Engineer: The target is a chemotaxis signal transduction protein from Pseudomonadota, possibly just one domain of it.

Target sequence: MSGPSLDDILAERHSSLASGASQAGEVVDVDEPVVKLVIFTLADQTFALPGQQIREILAAPWVYKVPGAPAALEGVISVRGEIESVLCLRNLLQLPATNPEKMAVLLTRGARLQTGLRVDEVIDLCDQPESALQPAPDTLPDNLRPYVRHLTRLGERGVSLLDLDSLLAAYSKNVAHKAA

Starting design, a 70-residue minibinder: DEEIEILLAAILVLIQFAEEFGDEEFLEYAERYFDEIRPYIENDDERIKEQYEKAKELFEDLKRRFRRRR

The two are predicted to dock like this:
Amino acid sequence: MSGPSLDDILAERHSSLASGASQAGEVVDVDEPVVKLVIFTLADQTFALPGQQIREILAAPWVYKVPGAPAALEGVISVRGEIESVLCLRNLLQLPATNPEKMAVLLTRGARLQTGLRVDEVIDLCDQPESALQPAPDTLPDNLRPYVRHLTRLGERGVSLLDLDSLLAAYSKNVAHKAA
Amino acid sequence: DEEIEILLAAILVLIQFAEEFGDEEFLEYAERYFDEIRPYIENDDERIKEQYEKAKELFEDLKRRFRRRR
């Protein structure tokens, strides 16, 4: 890959800011476990995936729609000559439709499946201490409860950390497939 | 033909989904796309014909594997 990805650019800026802000605002143990998060929106809600599950972030790629596709399979894209599927994450989570002016596709690597996930907008890439991740409450709506194990915050925003592998496994059992 | 290439790409994705999720329903979708493009494949260029035959081989191989698992 000859050019920097969006993740590389944002990681460089985030590392520079974190170095200054962390040392100025609180004691940071360099050995404290952190998780890098890719933070994005779906239907006015804010979610995250661990950055280690994200191969690449594509800004507004051209998705070739496939007529009559199974639920949530929005279509396919070609990335450097290789075909990637694109699943609509909003649809998988049974969230209301929106018409965002921006969209992105997160190329992911799950335990068993590599696929693109369409999201509305990527809004930040940041490191969070593992201690900042709180268990998700049992009172989450049924469409989110199986897939959100932890919550965290980005400023004033509540952020729901998605369990990618649980989500993709449920797709195979037709939960998201039938909801489309 | 661009539409045929898109449907072939979708077939390959559906075969991958069937294998990785263990769900034959994805092969039913793939079969419908094969049926849609089959009448046009003879008149397309050799690259498209080759892609079609490769996808067909993968599809048939996976169908056999599902039958043996049952």
């Amino acid at each position: 890959m000859s050019g920097p990805s969006l993740d590389d650019i944002l990681a460089e800026r985030h590392s520079s800011l974190a170095s200054g802000a962390s040392q100025a605002g609180e004691v940071v143990d360099v050995d404290e476990p952190v998780v890098k998060l890719v933070i994005f929106t779906l239907a006015d809600q804010t979610f995250a995936l661990p950055g280690q599950q994200i191969r690449e972030i594509l800004a507004a790629p051209w998705v070739y729609k496939v007529p009559g596709a199974p639920a949530a399979l929005e279509g396919v894209i070609s990335v450097r000559g290789e075909i990637e599927s694109v699943l609509c994450l909003r649809n998988l989570l049974q969230l209301p439709a929106t018409n965002p002016e921006k969209m992105a596709v997160l190329l992911t690597r799950g335990a068993r499946l590599q696929t693109g996930l369409r999201v509305d907008e990527v809004i930040d890439l940041c490191d969070q201490p593992e201690s900042a991740l709180q268990p998700a409450p049992d009172t989450l709506p049924d469409n989110l409860r199986p897939y959100v194990r932890h919550l965290t915050r980005l400023g004033e925003r509540g952020v729901s950390l998605l369990d990618l592998d649980s989500l993709l496994a449920a797709y195979s059992k037709n939960v998201a497939h039938k909801a489309a | 033909d661009e539409e045929i290439e898109i449907l072939l790409a979708a077939i390959l994705v559906l075969i991958q989904f069937a294998e990785e999720f263990g769900d034959e329903e994805f092969l039913e979708y793939a079969e419908r796309y094969f049926d849609e493009i089959r009448p046009y494949i003879e008149n397309d260029d050799e690259r498209i014909k080759e892609q079609y035959e490769k996808a067909k081989e993968l599809f048939e191989d996976l169908k056999r594997r599902f039958r043996r698992r049952r």

Where does it sit?

Analyst: Its first two helices lie across the target's loop around Val66 and Pro70, strand residues including Ile83 and Ser85, the Arg112–Leu113 loop, and the helix bearing Tyr171. All structures and binding effects here are computed rather than measured, and they may be mistaken.

Engineer: Does the binder substitution p.Glu20Tyr sacrifice predicted binding strength?

Analyst: No, predicted strength is preserved. Glu20, in the first helix, makes a backbone hydrogen bond with the target's Arg112. Tyrosine keeps it and rests against Arg112 and Leu113, to no evident benefit. The starting design remains the best so far.

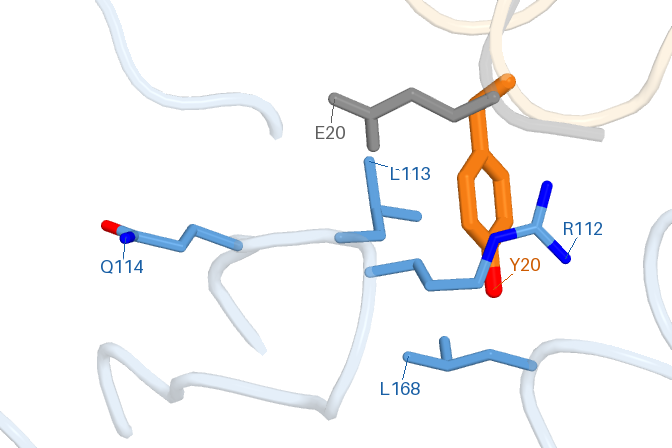
Position 20 in p.Glu20Tyr, with the old side chain gray, the new one orange, and target residues including Arg112 and Leu113 blue. Throughout, dashed lines are the polar contacts of just the one model drawn; a bond that most other predictions lack is treated as absent in the text.

Engineer: What happens to binding if we go with p.Phe17Gln?

Analyst: It is predicted to improve greatly. Phe17, in the first helix, presses against the target's Leu73, Ser85, Leu87, Leu113 and Tyr171. Glutamine still touches Leu113 and Tyr171 but now hydrogen-bonds to Ser85 and Tyr171, while the binder's Val13 picks up the target's Val76. This mostly greasy pocket contains hydroxyl groups, and an amide probably satisfies them as a phenyl ring cannot. The substitution is carried forward.

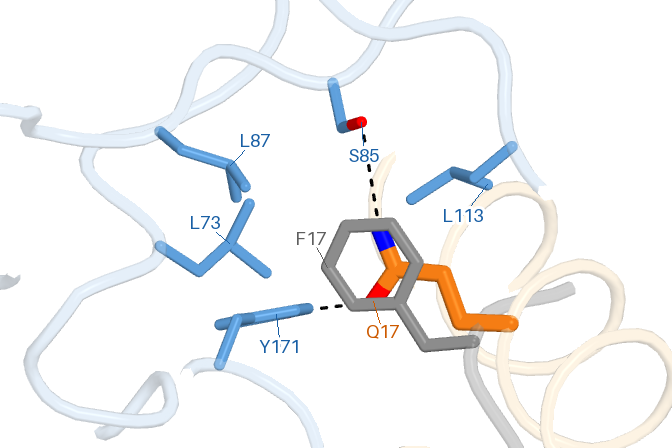
The p.Phe17Gln substitution among the target's Leu73, Ser85, Leu87, Leu113 and Tyr171.

Engineer: True or false: p.Glu20Gly would boost predicted affinity over the best design so far.

Analyst: True, computed affinity goes up. The backbone bond to the target's Arg112 survives, and the binder's Phe21 forms one too. Binder Val13 also gains target Glu84, and binder Phe26 gains Ser172, though binder Tyr29 leaves Ala69. Removing the side chain may let the helix settle closer to the target loop. Gly20 is kept.

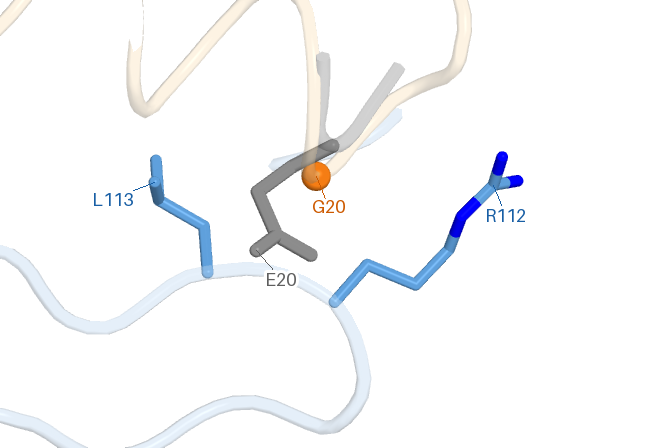
The p.Glu20Gly substitution beside the target's Arg112 and Leu113.

Engineer: How does the p.Gln17Ile variant compare in affinity with the best design so far?

Analyst: It is predicted to fall far short. Glutamine bonds to the target's Ser85 and Tyr171, which isoleucine's hydrocarbon side chain cannot do. Losing those bonds is a plausible cause, but the modelled placement is too uncertain to describe new contacts. Gln17 stays.

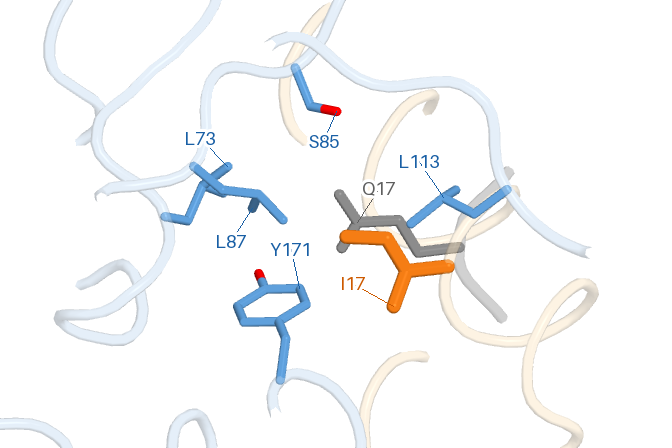
The p.Gln17Ile substitution, shown with the target's Ser85, Leu113 and Tyr171.

Engineer: Is the p.Arg32Asp variant a poorer binder than the best design so far?

Analyst: No, it is modelled as equivalent. In the second helix, Arg32 hydrogen-bonds to the backbone of the target's Ala180, whereas aspartate forms a salt bridge with Lys178. Binder Leu14 and Tyr29 gain contacts, but the backbone bonds to target Arg112 disappear, as does binder Glu25's contact with Ala179. Gains and losses may cancel, and Arg32 remains.

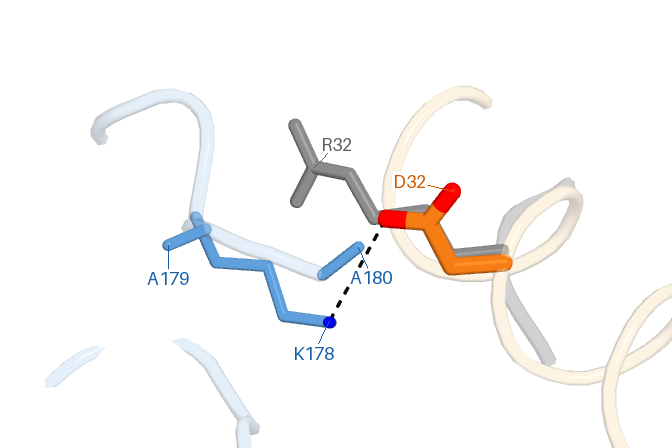
The p.Arg32Asp substitution near the target's Lys178, Ala179 and Ala180.

Engineer: Does p.Gln17Asn give up binding strength?

Analyst: Yes, predicted strength drops. Asparagine still touches the target's Leu113 and Tyr171 and bonds to Tyr171, but the bond to Ser85 is gone. It carries the same amide on a chain one carbon shorter, which suggests that reach matters as well as polarity. Glutamine is retained.

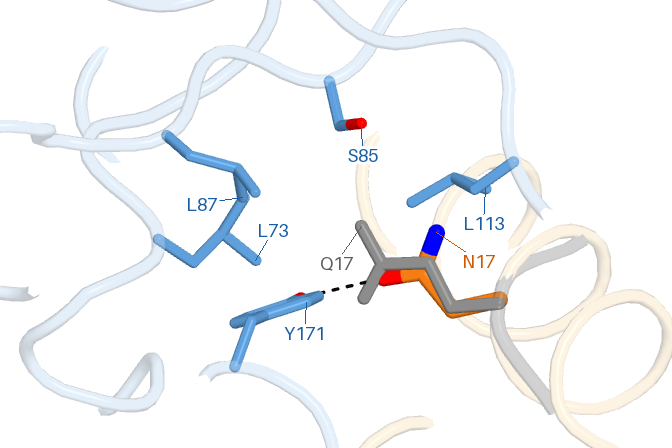
The p.Gln17Asn substitution with the target's Ser85, Leu113 and Tyr171.

Engineer: What happens to binding with p.Ala9Met?

Analyst: The prediction is roughly unchanged. Ala9, in the first helix, sits against the target's Val76 and Ile83. Methionine extends that nonpolar contact to Tyr64 and Ile77, but the backbone bonds to Arg112 are lost, perhaps offsetting the extra burial. Alanine stays.

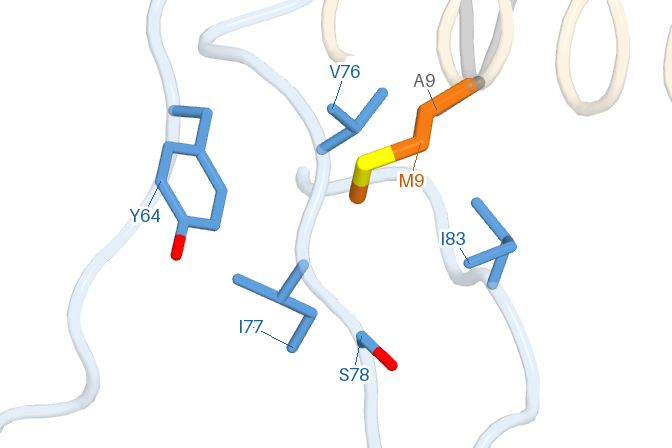
The p.Ala9Met substitution near the target's Tyr64, Val76, Ile77 and Ile83.

Engineer: True or false: p.Phe21Tyr would raise the binder's affinity.

Analyst: False; predicted affinity goes down. Phe21, late in the first helix, nestles among the target's Arg112, Leu113, Leu168, Tyr171 and Ser172. Tyrosine loses the Tyr171 contact and the backbone bond to Arg112. Its hydroxyl gains no hydrogen bond to the target and may fit poorly in this largely nonpolar spot. The variant is dropped.

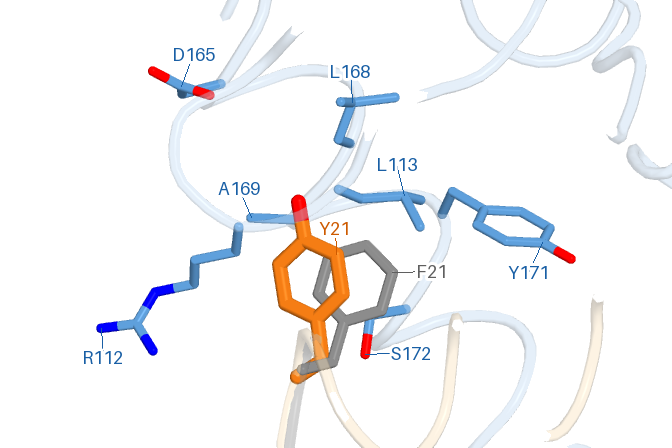
The p.Phe21Tyr substitution amid the target's Arg112, Leu113, Leu168, Tyr171 and Ser172.

Engineer: Where does p.Gly20Asp stand against the best design so far?

Analyst: It falls short in predicted affinity. Aspartate only grazes the target's Arg112 and Leu113, with no salt bridge, and the backbone bonds from binder positions 20 and 21 vanish. Binder Gln17 also loses Leu113, and binder Val13 loses Glu84. Since glycine outdoes glutamate too, a side chain here seems to hinder close approach. Glycine remains.

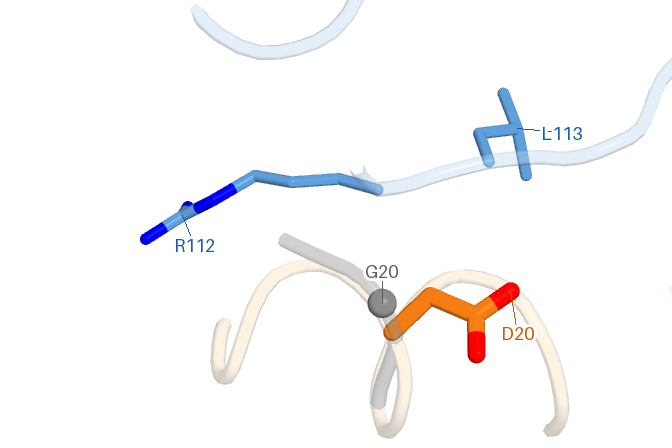
The p.Gly20Asp substitution next to the target's Arg112 and Leu113.

Engineer: Does p.Ala9Lys make a poorer binder?

Analyst: Yes, a poorer one in the model. Lysine keeps the target's Ile83 but loses Val76. Elsewhere, binder Leu14 gains Pro70, while binder Val13 and Glu25 lose Glu84 and Ala179. Methionine is tolerated here, so charge against a nonpolar patch is a likelier problem than length. Ala9 stays.

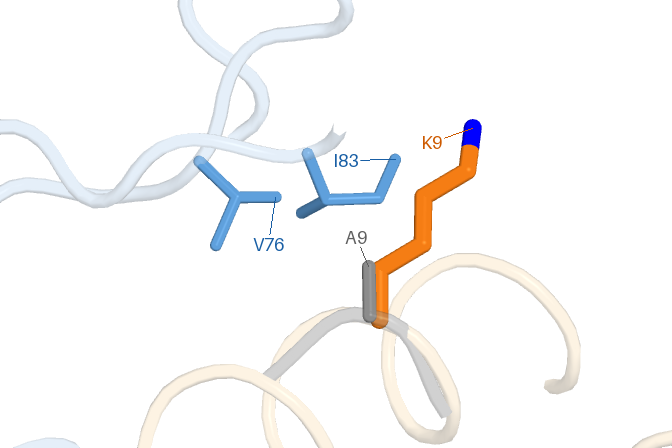
The p.Ala9Lys substitution facing the target's Val76 and Ile83.

Engineer: Do p.Gln16Arg, p.Phe21Leu and p.Glu25Ala together sacrifice binding strength?

Analyst: No, predicted strength improves. In the first helix, Gln16 only brushes the target's Ile83 and Leu113, whereas the longer arginine hydrogen-bonds to the Ile83 backbone. Leu21 keeps the backbone bond to Arg112 and contacts with Leu113, Tyr171 and Ser172, but no longer lies against Arg112 or Leu168. In the second helix, Glu25 touches the target's Ala176 and Ala179, while alanine meets Val175 and Ala176, a reasonable nonpolar match. Binder Val13 loses Glu84. No single substitution can be credited, and all three go forward.

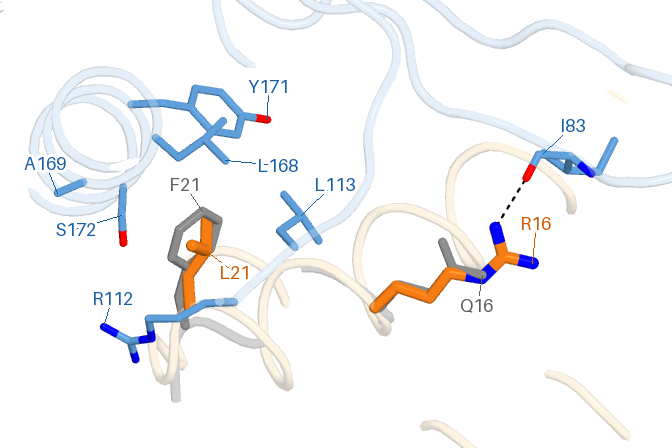
The p.Phe21Leu and p.Gln16Arg substitutions with the target's Ile83, Arg112, Leu113, Tyr171 and Ser172.

Engineer: What happens if we combine p.Leu14Met, p.Tyr33Met and p.Glu42Asp?

Analyst: Predicted binding hardly moves. Met14, in the first helix, touches the target's Pro70 just as leucine does. Tyr33, in the second, contacts Val66 and bonds to the backbone of Pro67 and Ala69; methionine merely rests on Ala69, while binder Tyr29 gains Gly68. Loop position 42 has no lasting target contact either way. None is adopted.

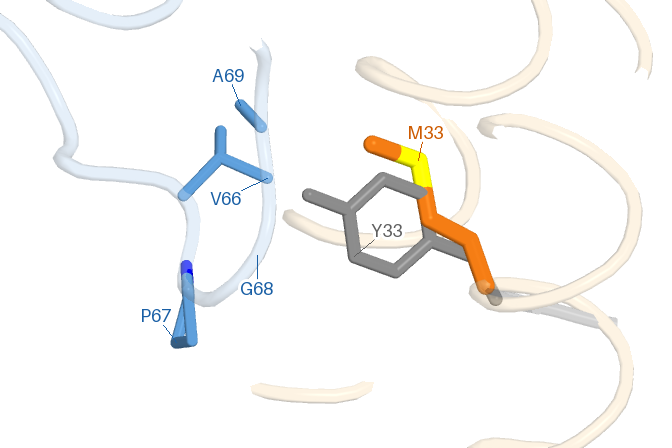
The p.Tyr33Met substitution beside the target loop from Val66 to Ala69.

Engineer: True or false: p.Asp23Asn would boost affinity.

Analyst: False; computed affinity stays level. Asp23, in the loop between the first two helices, hydrogen-bonds to the target's Ser172. Asparagine does too and adds a bond to that residue's backbone, while binder Ala25 loses Ala176. The negative charge appears dispensable, but Asp23 stays.

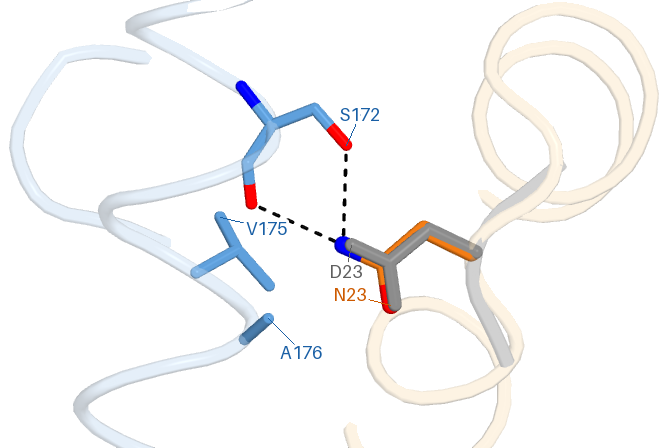
The p.Asp23Asn substitution near the target's Ser172, Val175 and Ala176.

Engineer: How does p.Gln17Leu compare with the best design so far?

Analyst: Its predicted affinity is far lower. Leucine touches the target's Leu73 and Leu113 but forfeits the bonds to Ser85 and Tyr171. Binder Leu21 and Phe26 gain Leu168 and Pro70, yet Leu21 loses its bond to Arg112 and binder Tyr29 loses Val175. As with phenylalanine and isoleucine, nonpolar bulk apparently cannot replace the amide. Gln17 stays.

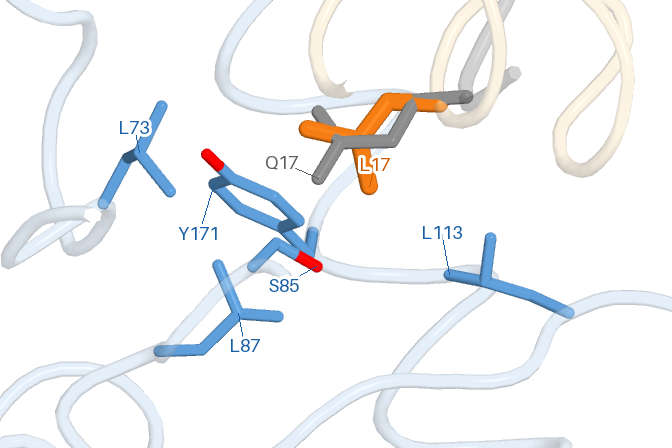
The p.Gln17Leu substitution among the target's Leu73, Ser85, Leu113 and Tyr171.

Engineer: Is a variant with p.Glu3Met, p.Asp23Asn and p.Asn43Ser a poorer binder?

Analyst: No, it is predicted to be equivalent. Glu3, early in the first helix, has no stable target contact, and methionine only skims the target's Pro67. Asn23 again adds a bond to the Ser172 backbone, and loop position 43 engages the target with neither side chain. The best design so far is unchanged.

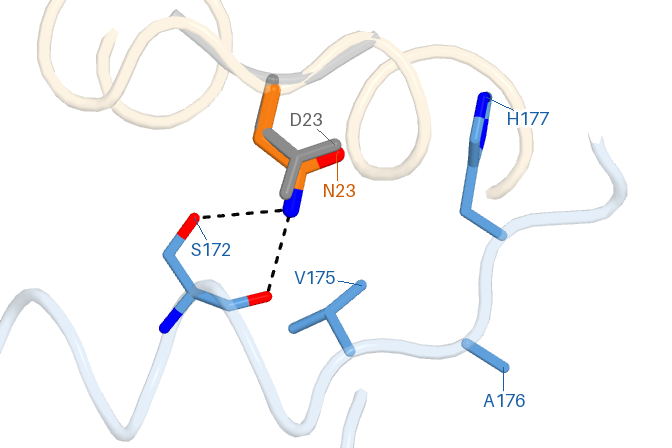
The p.Asp23Asn substitution in this variant, with the target's Ser172, Val175, Ala176 and His177.

Engineer: Does p.Tyr33Met on its own cost binding strength?

Analyst: No, modelled strength holds. Methionine gives up tyrosine's bonds to the backbone of the target's Pro67 and Ala69, but lies against Val66 and Ala69, and binder Leu14 gains Leu73. Nonpolar contact may compensate for those bonds. Tyr33 is retained.

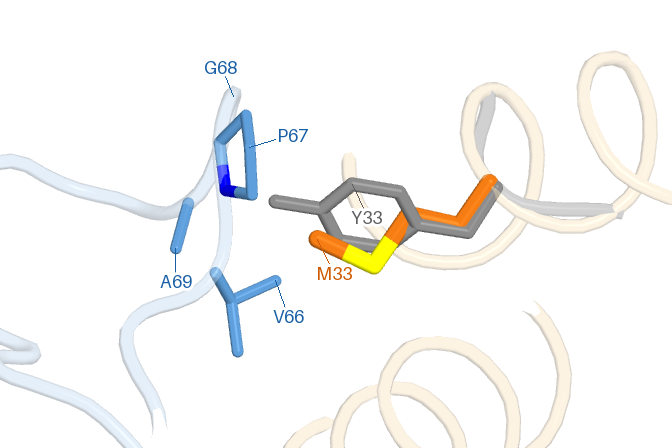
The lone p.Tyr33Met substitution with the target's Val66, Pro67, Gly68 and Ala69.

Engineer: Which design is best overall?

Analyst: The one carrying p.Gln16Arg, p.Phe17Gln, p.Glu20Gly, p.Phe21Leu and p.Glu25Ala. It is predicted to bind far better than the start, and its interface is modelled with confidence.

Final design: DEEIEILLAAILVLIRQAEGLGDEAFLEYAERYFDEIRPYIENDDERIKEQYEKAKELFEDLKRRFRRRR

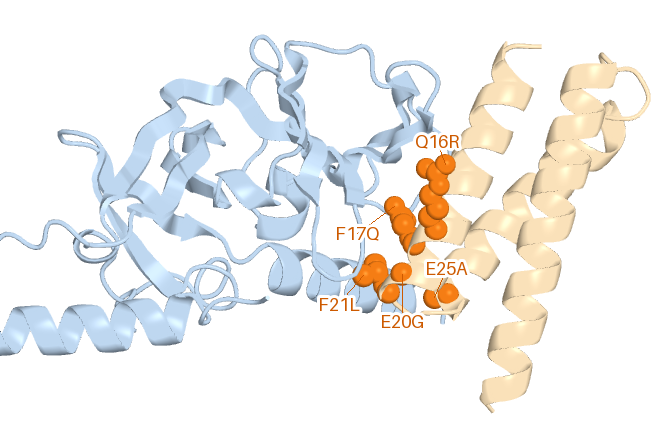
The whole final complex, with the target pale blue, the binder pale orange, and side chains that differ from the start as orange spheres.

Engineer: What does this target want from a binder?

Analyst: Above all, the predictions favor glutamine at binder position 17, polar and long enough to bridge the target's Ser85 and Tyr171. They favor glycine at 20, against Arg112, and nonpolar side chains at 9, facing Val76 and Ile83, and at 21, facing Leu113 and Tyr171. Arg16, Leu21 and Ala25 are supported as a set.

Around that core, the binder's Ile6, Ala10, Val13, Leu14, Phe26 and Tyr29 supply largely nonpolar contact. Position 23 accepts aspartate or asparagine for bonding to target Ser172, and 33 accepts tyrosine or methionine. The predictions argue against hydrophobic or shorter side chains at 17, aspartate at 20, tyrosine at 21 and lysine at 9.